Fitting a nanobody to a helical face of a bacterial tyrosine phosphatase

This site asks a binder to handle two kinds of chemistry at once. Its helices expose aliphatic side chains that favor burial, but beside them lie arginines and carboxylates, which are costly to take out of water without a polar partner. The target is a protein-tyrosine phosphatase from Micrococcales, possibly a single domain of it, and the binder is a nanobody.

Target sequence: MSFRSGDRFTLLTVCTGNICRSPAAERLFAAAFTMEQITVASAGTHAMVGSPISPPMAALLDDVGAPTGGFSARLLTEDQIDGADVVLAMTREHRSFVVGMVPAAVKRTFTLREFARLTTRVSSAELDEAAGPDAGAARRLGALVPRAARHRAPVQPELDDVVDPYQRAEQVYEKSFGQILPAVRTIARAALRM

Starting nanobody: QVQLVESGGGLVQPGGSLRLSCAASGFTLSDAVMNWVRQPPGKGLEWVSDIWGKSGVPTYVDSVEGRFTIIRDNDKKMVYLQMTSLKTEDTAVYYCAKDGNWLDWDSLDHEGQGTQVTVSS

A model of the two together, with the target as the first chain:
């Protein structure tokens, strides 16, 4: 029945610098799950340790009302991956990096856009049956991860990857954010039974 | 008072194109979050696209990304949905809606009658 300690669920987002893409995903998920037993964190494969969210990305988060303060970039570690119930990488390359560090994480590591797409293949009724009709978002995410994994299928790389906006024009930041936000929305809505 | 009037729907063949219009009045369009939502036959409301006021960032549901484009024209007080490569699954009544939370479409009030899009051979 319960195979994990309590109802808590840990979600980890991963990109390179941990100042643009993975912090945006983290803060959108955190805003969505404020009242839930879900810990949301992020890290970078080559993080700009200690840095805040990049100002252009922070501005986009502010526009939608997601919190930006108190952020400090951090390097990805094996312990963070081990402690995460799901890892959402911003690109296929980041996904491969995570699995290379901790091969045991392969079935719970996805790209963000991949996981969002796979989430649409798992019905609300399926999650209700698996997690219970009154289960909170943490238990629903726990049920979702293995069910999404069963639907994995090859797609073109541009459907999985979030464009890297670092040191690029505002339009690239906007494109990157426009890829992140709908993916986070899809996942969060499924977990929240919306 | 806020008014949103949708138009531009019609009957098109699969693969066709159509541009929907939303005439907006009673508020400052340039700062508003504007949405397109749709209701397929016999189904509930589905979110399609939004455009954020300050940033102008458009977002789309996966099933329409690359085919649909949301456009805001602040001078004409219009929001458009340019649809291409239409599929039978796109058949629905389309509504524009003002504001909303990036996460919660269920609280959006669609205020107009909507405009019917039918994609059929």
């Amino acid at each position: 029945m319960s195979f994990r300690s309590g109802d808590r669920f840990t979600l980890l987002t991963v990109c390179t610098g941990n100042i643009c893409r993975s912090p945006a995903a983290e803060r959108l998920f955190a805003a969505a799950f404020t009242m839930e037993q879900i810990t949301v964190a992020s890290a970078g494969t080559h993080a700009m340790v200690g840095s805040p969210i990049s100002p252009p990305m922070a501005a986009l988060l502010d526009d939608v009302g997601a919190p930006t303060g108190g952020f400090s970039a951090r390097l990805l570690t094996e312990d963070q991956i081990d402690g995460a119930d799901v890892v959402l990488a911003m690109t296929r390359e980041h996904r491969s990096f995570v699995v290379g560090m901790v091969p045991a994480a392969v079935k719970r590591t996805f790209t963000l856009r991949e996981f969002a797409r796979l989430t649409t293949r798992v019905s609300s009724a399926e999650l209700d049956e698996a997690a219970g009709p009154d289960a909170g978002a943490a238990r629903r995410l726990g049920a979702l991860v293995p069910r999404a994994a069963r639907h994995r299928a090859p797609v073109q790389p541009e459907l999985d990857d979030v464009v890297d906006p670092y040191q690029r024009a505002e339009q690239v930041y906007e494109k990157s954010f426009g890829q992140i936000l709908p993916a986070v929305r899809t996942i969060a809505r499924a977990a929240l039974r919306m | 008072q806020v008014q949103l009037v949708e138009s531009g729907g019609g009957l098109v063949q699969p693969g066709g194109s159509l541009r929907l219009s939303c005439a907006a009045s009673g508020f400052t369009l340039s700062d508003a979050v504007m949405n397109w939502v749709r209701q397929p036959p016999g189904k509930g409301l589905e979110w399609v696209s939004d455009i954020w006021g300050k940033s102008g960032v458009p977002t789309y549901v996966d099933s329409v990304e690359g085919r649909f484009t949301i456009i805001r024209d602040n001078d004409k007080k219009m929001v458009y949905l340019q649809m291409t490569s239409l599929k039978t699954e796109d058949t629905a009544v389309y509504y524009c809606a003002k504001d909303g939370n990036w996460l919660d479409w269920d609280s959006l009030d669609h205020e107009g009658q909507g405009t019917q899009v039918t994609v059929s051979s």

All structures and binding effects here are computed estimates that await experimental confirmation. Numbering is sequential along each chain and follows no antibody scheme. Each variant is made from the best design so far, called the reference, and compared with it.

In the starting model, the nanobody's CDR3 loop sets Trp102 among the target's Leu28, Ala32, Val64, Leu181, Val184 and Arg185, while its residues 103 to 106 run along the target's C-terminal end. The binder's Trp47 and Asp50 also meet target Arg185. Around CDR2, its Trp52, Ser55, Val57 and Thr59 touch the target's Val64, Asp63, Glu174 and Pro182, respectively.

The first mutation is W102K, and its predicted consequence for complex formation is a large loss. Besides lying against the target's aliphatic patch, Trp102 makes a backbone hydrogen bond with target Arg185. With lysine the nanobody cannot be placed reliably, probably because a flexible, charged chain is a poor substitute for a broad ring on a nonpolar surface.

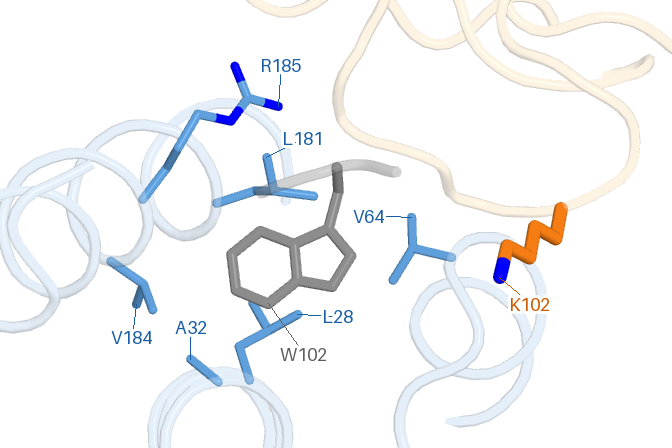
W102K laid onto the reference pose, with the old side chain gray, the new one orange, and target residues including Leu28, Val64 and Leu181 blue. Throughout, dashed lines are the polar contacts of just the one model drawn; the description keeps to bonds found in a majority of the models.

Judged against the reference, W102M confers greatly diminished predicted binding. Methionine is nonpolar, yet it too leaves the complex without a dependable model. This suggests that the patch needs the size or flat shape of the indole as well as its hydrophobicity.

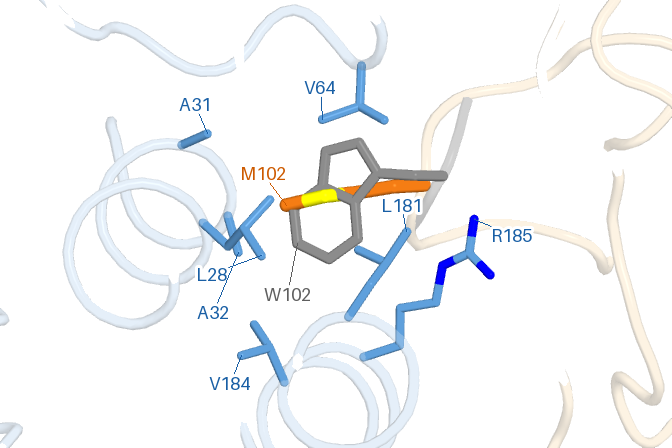
W102M among target residues including Leu28, Ala31, Ala32 and Val184.

The combination of T59G, L103F, W105F and D106L seems, in the calculation, to hurt badly. In the reference, Thr59 rests on target Pro182, Leu103 and Trp105 both lean on target Arg185, and Asp106 forms a salt bridge with target Arg189. The variant has no well-defined binding mode, and the damage cannot be assigned to any one mutation.

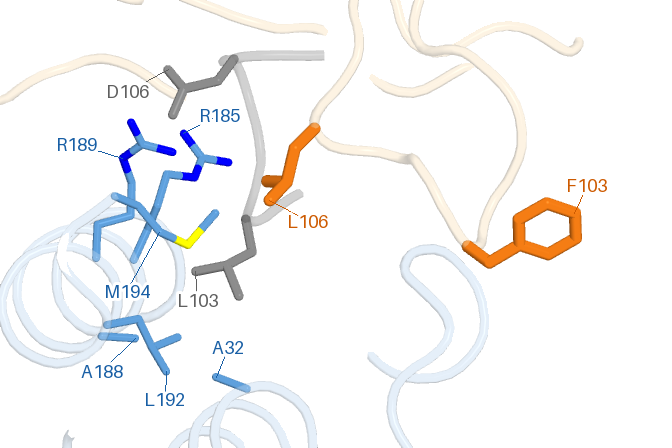
D106L and L103F laid onto the reference pose, near target Ala32, Arg185, Arg189 and Met194.

Following W105I, the target is expected to be bound better than by the reference. Isoleucine lies against the target's Arg185 and Arg189 just as tryptophan does, so the contacts alone do not explain the gain. A compact aliphatic group may simply fit more easily beside the arginine stems. This variant becomes the reference.

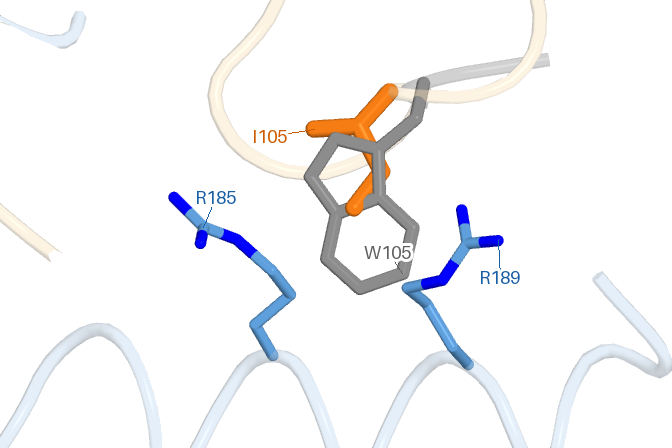
W105I beside target Arg185 and Arg189.

For D50E, W52M, W102Q and L103W together, the computed consequence is a large loss. These mutations alter the binder's salt-bridge partner for target Arg185, its cover for target Val64 and the middle of CDR3, and no trustworthy arrangement emerges. Losing Trp102 could be enough, given the earlier substitutions there, but the effects are not separated.

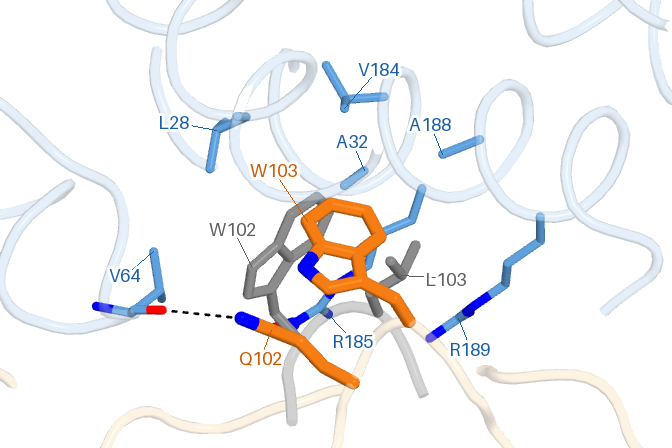
L103W and W102Q with target residues including Leu28, Ala32, Val184 and Arg189.

Compared with the reference, T28I, G53H, N101S and L103I together confer improved predicted binding. Binder positions 28 and 101 have no persistent target contact before or after, and position 53 only grazes target Asp63 either way. Ile103 keeps leucine's contacts with target Ala32 and Met194 and its backbone hydrogen bond with Arg189, and adds packing against Ala188 and Arg189. Elsewhere, binder Trp47 reaches target Arg189 and binder Glu65 pairs with target Arg113, while Ile105 leaves target Arg185 and Asp106 loses its salt bridge. Position 103 is a plausible contributor, though this variant does not isolate it. All four mutations are carried forward.

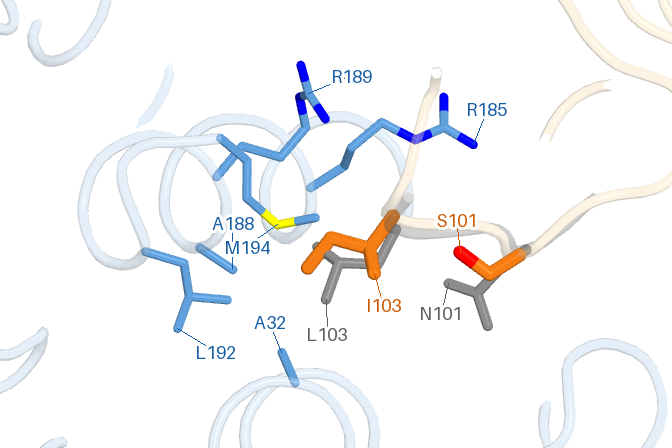
L103I and N101S with target residues including Ala32, Ala188, Arg189 and Met194.

The D104N change seems to hurt modelled binding. The amide still touches target Met194, and binder Asp106 regains its bridge to target Arg189, but Trp47 comes off that arginine and Ile103 off target Ala188. Since the shape hardly changes, the missing negative charge near an arginine-rich helix is a reasonable suspect.

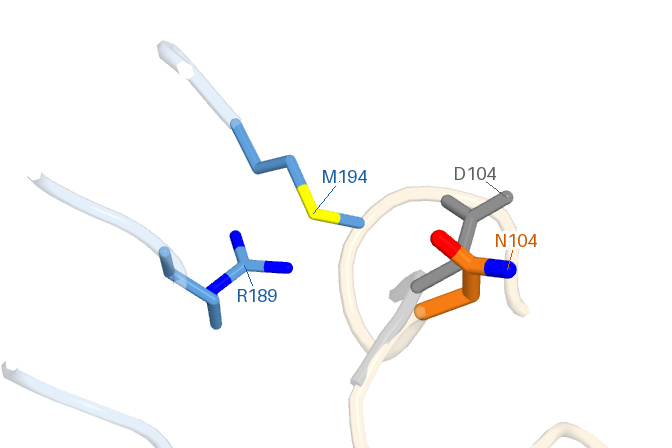
D104N beside target Arg189 and Met194.

With D50N, V57T, T59H and I103L, the target is predicted to be bound far worse than by the reference. The binder gives up the charge that pairs with target Arg185, changes the residues resting on target Glu174 and Pro182, and returns to leucine at 103. There is no reliable model of the new contacts, so the blame cannot be divided.

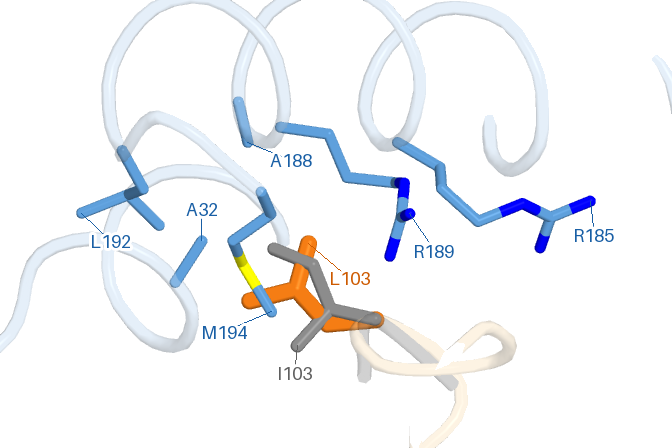
I103L near target Ala32, Ala188, Arg189 and Met194.

Next come I28T, S101N, I103L and I105Y, whose joint consequence is a predicted loss. Positions 28 and 101 still make no lasting contact. Tyr105 adds packing on target Arg185 and a hydrogen bond to target Arg189, and the binder's Asp106 salt bridge returns. However, Leu103 lacks isoleucine's packing on target Ala188 and Arg189, and binder Trp47 also leaves Arg189. Extra polar contacts evidently do not guarantee a better design.

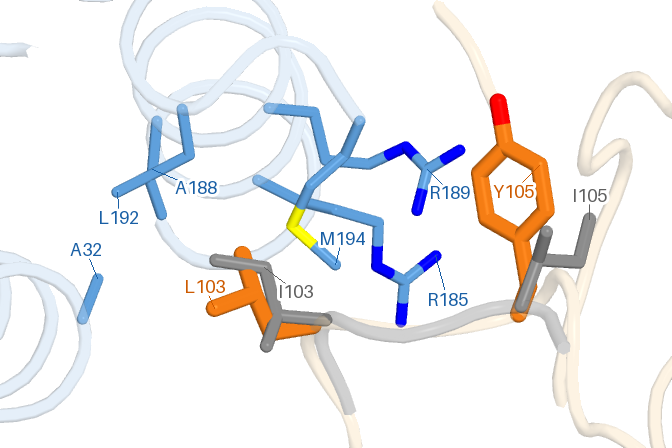
I103L and I105Y with target residues including Arg185, Ala188 and Arg189.

Set against the reference, I105L confers essentially no change in predicted binding. Either isomer lies against target Arg189. Binder Trp47 trades target Arg189 for Pro182, and Ile103 loses touch with target Ala32, with little net effect. Position 105 appears tolerant of where the chain branches, and the reference keeps isoleucine.

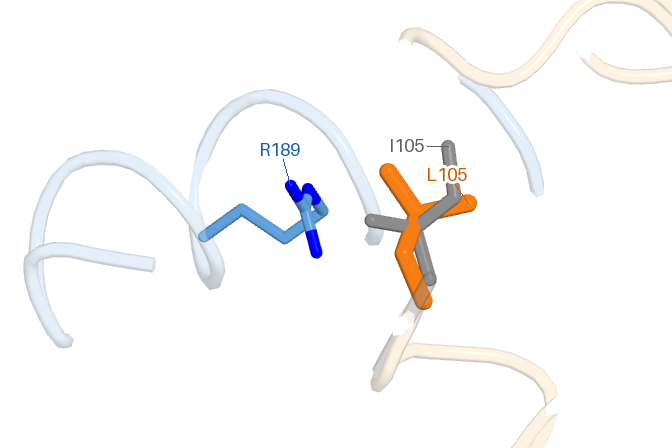
I105L beside target Arg189.

The I103D change appears to hurt severely, by the computed estimate. Isoleucine sits among the target's Ala32, Ala188, Arg189 and Met194, whereas aspartate yields no convincing complex. An acid might look attractive so near an arginine, but this niche is largely nonpolar, and the cost of desolvating a carboxylate probably dominates.

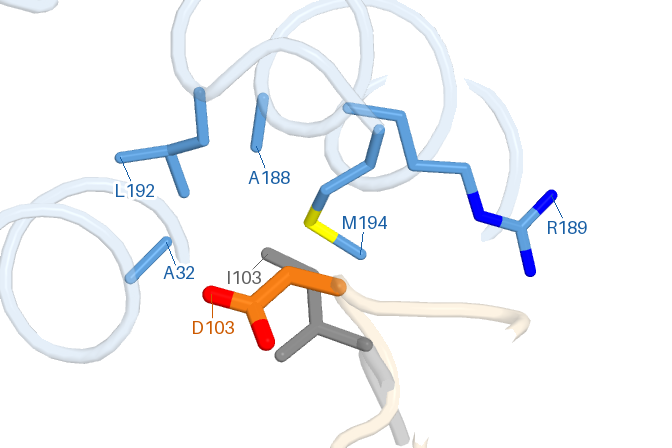
I103D among target Ala32, Ala188, Arg189, Leu192 and Met194.

After D50Y, the target is expected to be bound less well than by the reference. The salt bridge to target Arg185 disappears, and tyrosine merely brushes the target's Gly178, Leu181 and Pro182. Binder Trp52 gains target Phe177 and Ser55 hydrogen-bonds to target Glu174, but the binder's Thr59, Glu65 and Ile103 lose target Pro182, Arg113 and Ala188, respectively. The ring seems to shift the interface without replacing the ion pair.

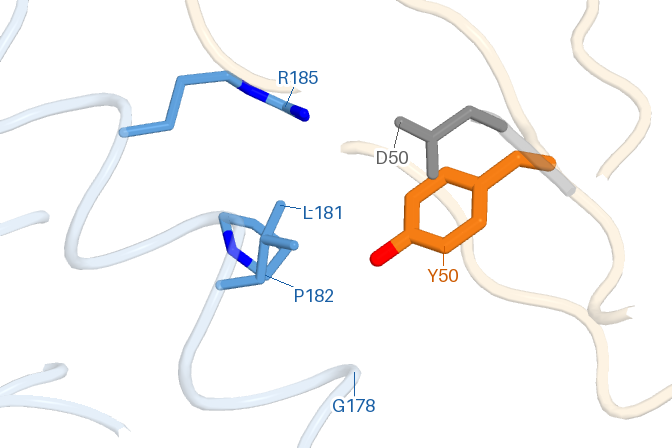
D50Y with target Gly178, Leu181, Pro182 and Arg185.

The modelled consequence of V33T, H53A, I103L and I105Y is a loss in binding. Binder position 33 has no stable contact in either form, and position 53 still only skims target Asp63. Tyr105 picks up target Arg185, but position 103 again loses its packing on target Ala188 and Arg189, and binder Trp47 withdraws from Arg189. Both variants carrying Tyr105 also carry Leu103, so tyrosine's own effect remains unknown.

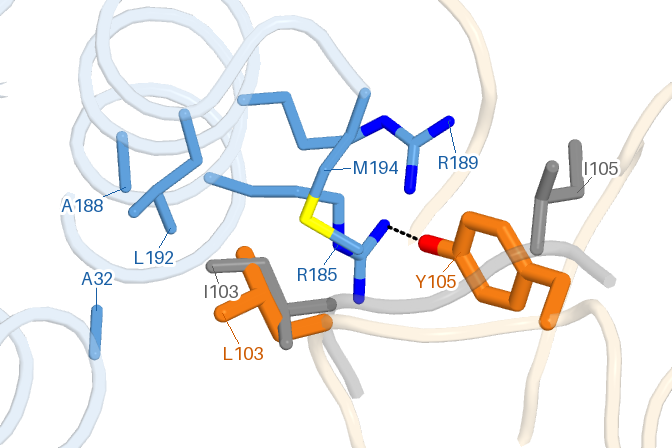
I103L and I105Y near target Ala32, Arg185, Arg189 and Met194.

Relative to the reference, W102I confers much weaker predicted binding. No credible docking remains once the indole is taken from the patch around target Leu28, Leu181 and Val184. Isoleucine fares like lysine and methionine, which strengthens the inference that this surface needs a large, flat side chain.

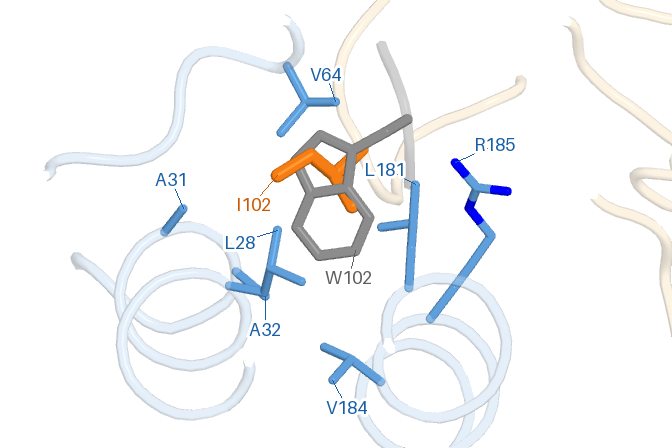
W102I among target residues including Leu28, Val64, Leu181 and Val184.

The D104E change seems to hurt in the prediction. Glutamate preserves both the charge and the contact with target Met194, yet binder Trp47 loses target Arg189 and Ile103 loses target Ala188, as happens with asparagine. Charge alone therefore looks insufficient, and the extra methylene may disturb how the loop sits.

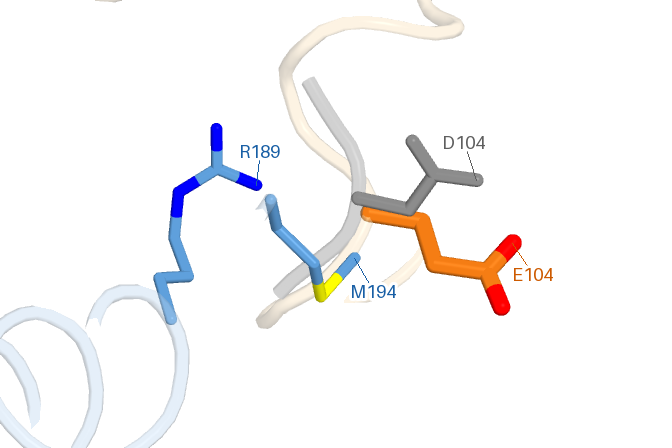
D104E beside target Arg189 and Met194.

Following D104S, binding is computed to be worse than with the reference. Aspartate rests against target Met194, while serine makes only glancing contact with it and with target Arg189. Taken together, the substitutions at 104 suggest that aspartate's particular combination of length and charge matters.

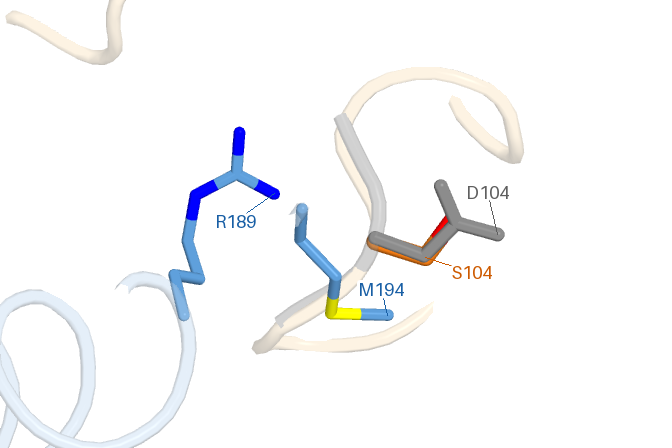
D104S with target Arg189 and Met194.

For P58K, the predicted consequence for complex formation is a gain. Lysine, like proline, scarcely reaches target Gly178, so direct contact does not explain it. The neighboring Val57 now meets target Phe177, while Ile103 loses target Ala188. Removing proline's backbone constraint may let this strand settle differently, although an effect of the new charge cannot be excluded. This variant becomes the reference.

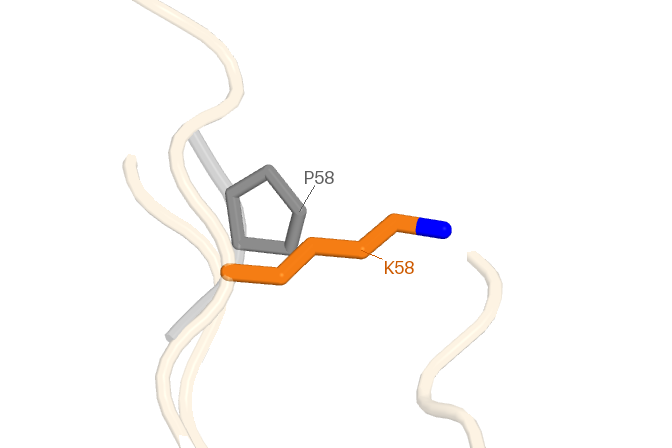
P58K, with no target residue near enough to be drawn.

Judged against this reference, I103L alone confers diminished predicted binding. Leucine retains target Ala32 and Met194 and the backbone hydrogen bond with target Arg189, but no longer packs against that arginine. Binder Trp47 loses it too, and binder Glu65 parts from target Arg113. Renewed contacts of Ile105 with target Arg185 and of Asp106 with target Arg189 do not compensate. With the mutation isolated, the likely reading is that isoleucine's beta branch seats the loop better against the helix.

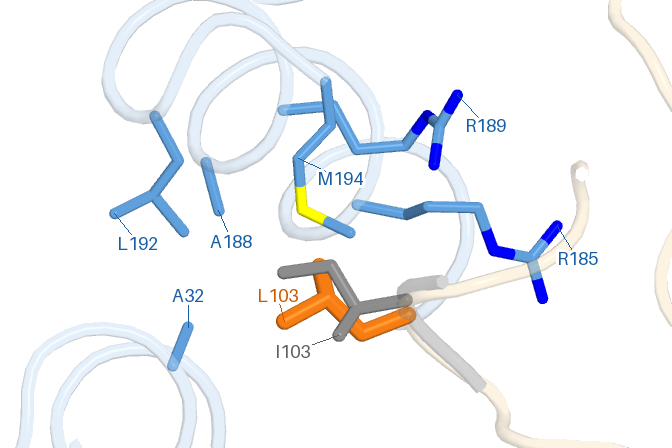
I103L with target residues including Ala32, Arg185, Arg189 and Met194.

The best design overall is thus the P58K variant, which also carries T28I, G53H, N101S, L103I and W105I. It is predicted to bind far better than the starting nanobody, and its interface is modelled with confidence.

Final nanobody: QVQLVESGGGLVQPGGSLRLSCAASGFILSDAVMNWVRQPPGKGLEWVSDIWHKSGVKTYVDSVEGRFTIIRDNDKKMVYLQMTSLKTEDTAVYYCAKDGSWIDIDSLDHEGQGTQVTVSS

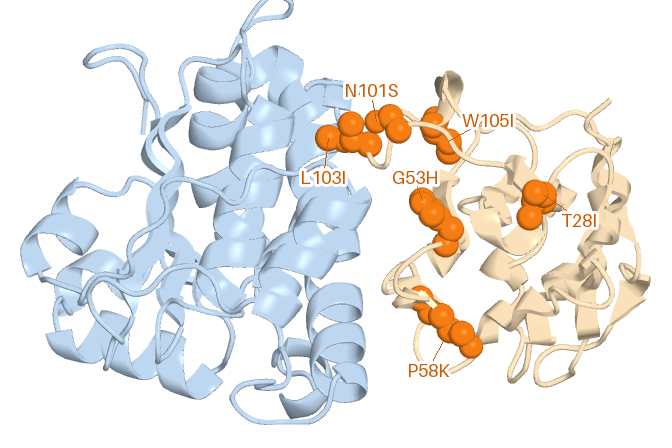
The whole final complex, with the target pale blue, the binder pale orange and the side chains that differ from the start as orange spheres.

The predictions favor a binder built around Trp102, its broad ring covering the target's Leu28, Ala32, Leu181 and Val184, and Ile103, fitted against target Ala32, Arg189 and Met194. These two residues also make backbone hydrogen bonds with target Arg185 and Arg189, respectively. Aspartate is favored at binder position 50, where it pairs with target Arg185, and at 104, beside target Met194. Around this core, binder Trp47 lies across both arginines, CDR2 covers target Asp63, Val64, Glu174 and Phe177, and binder Glu65 pairs with target Arg113. At the margins, isoleucine or leucine suits position 105, and lysine is preferred to proline at 58, perhaps indirectly.

The same predictions argue against smaller side chains at 102, an acid or even leucine at 103, tyrosine at 50, and even conservative replacements of Asp104. They also give little reason to chase the salt bridge between binder Asp106 and target Arg189, since the variants that restore it all fare worse. That arginine appears better served by close nonpolar packing and a backbone hydrogen bond.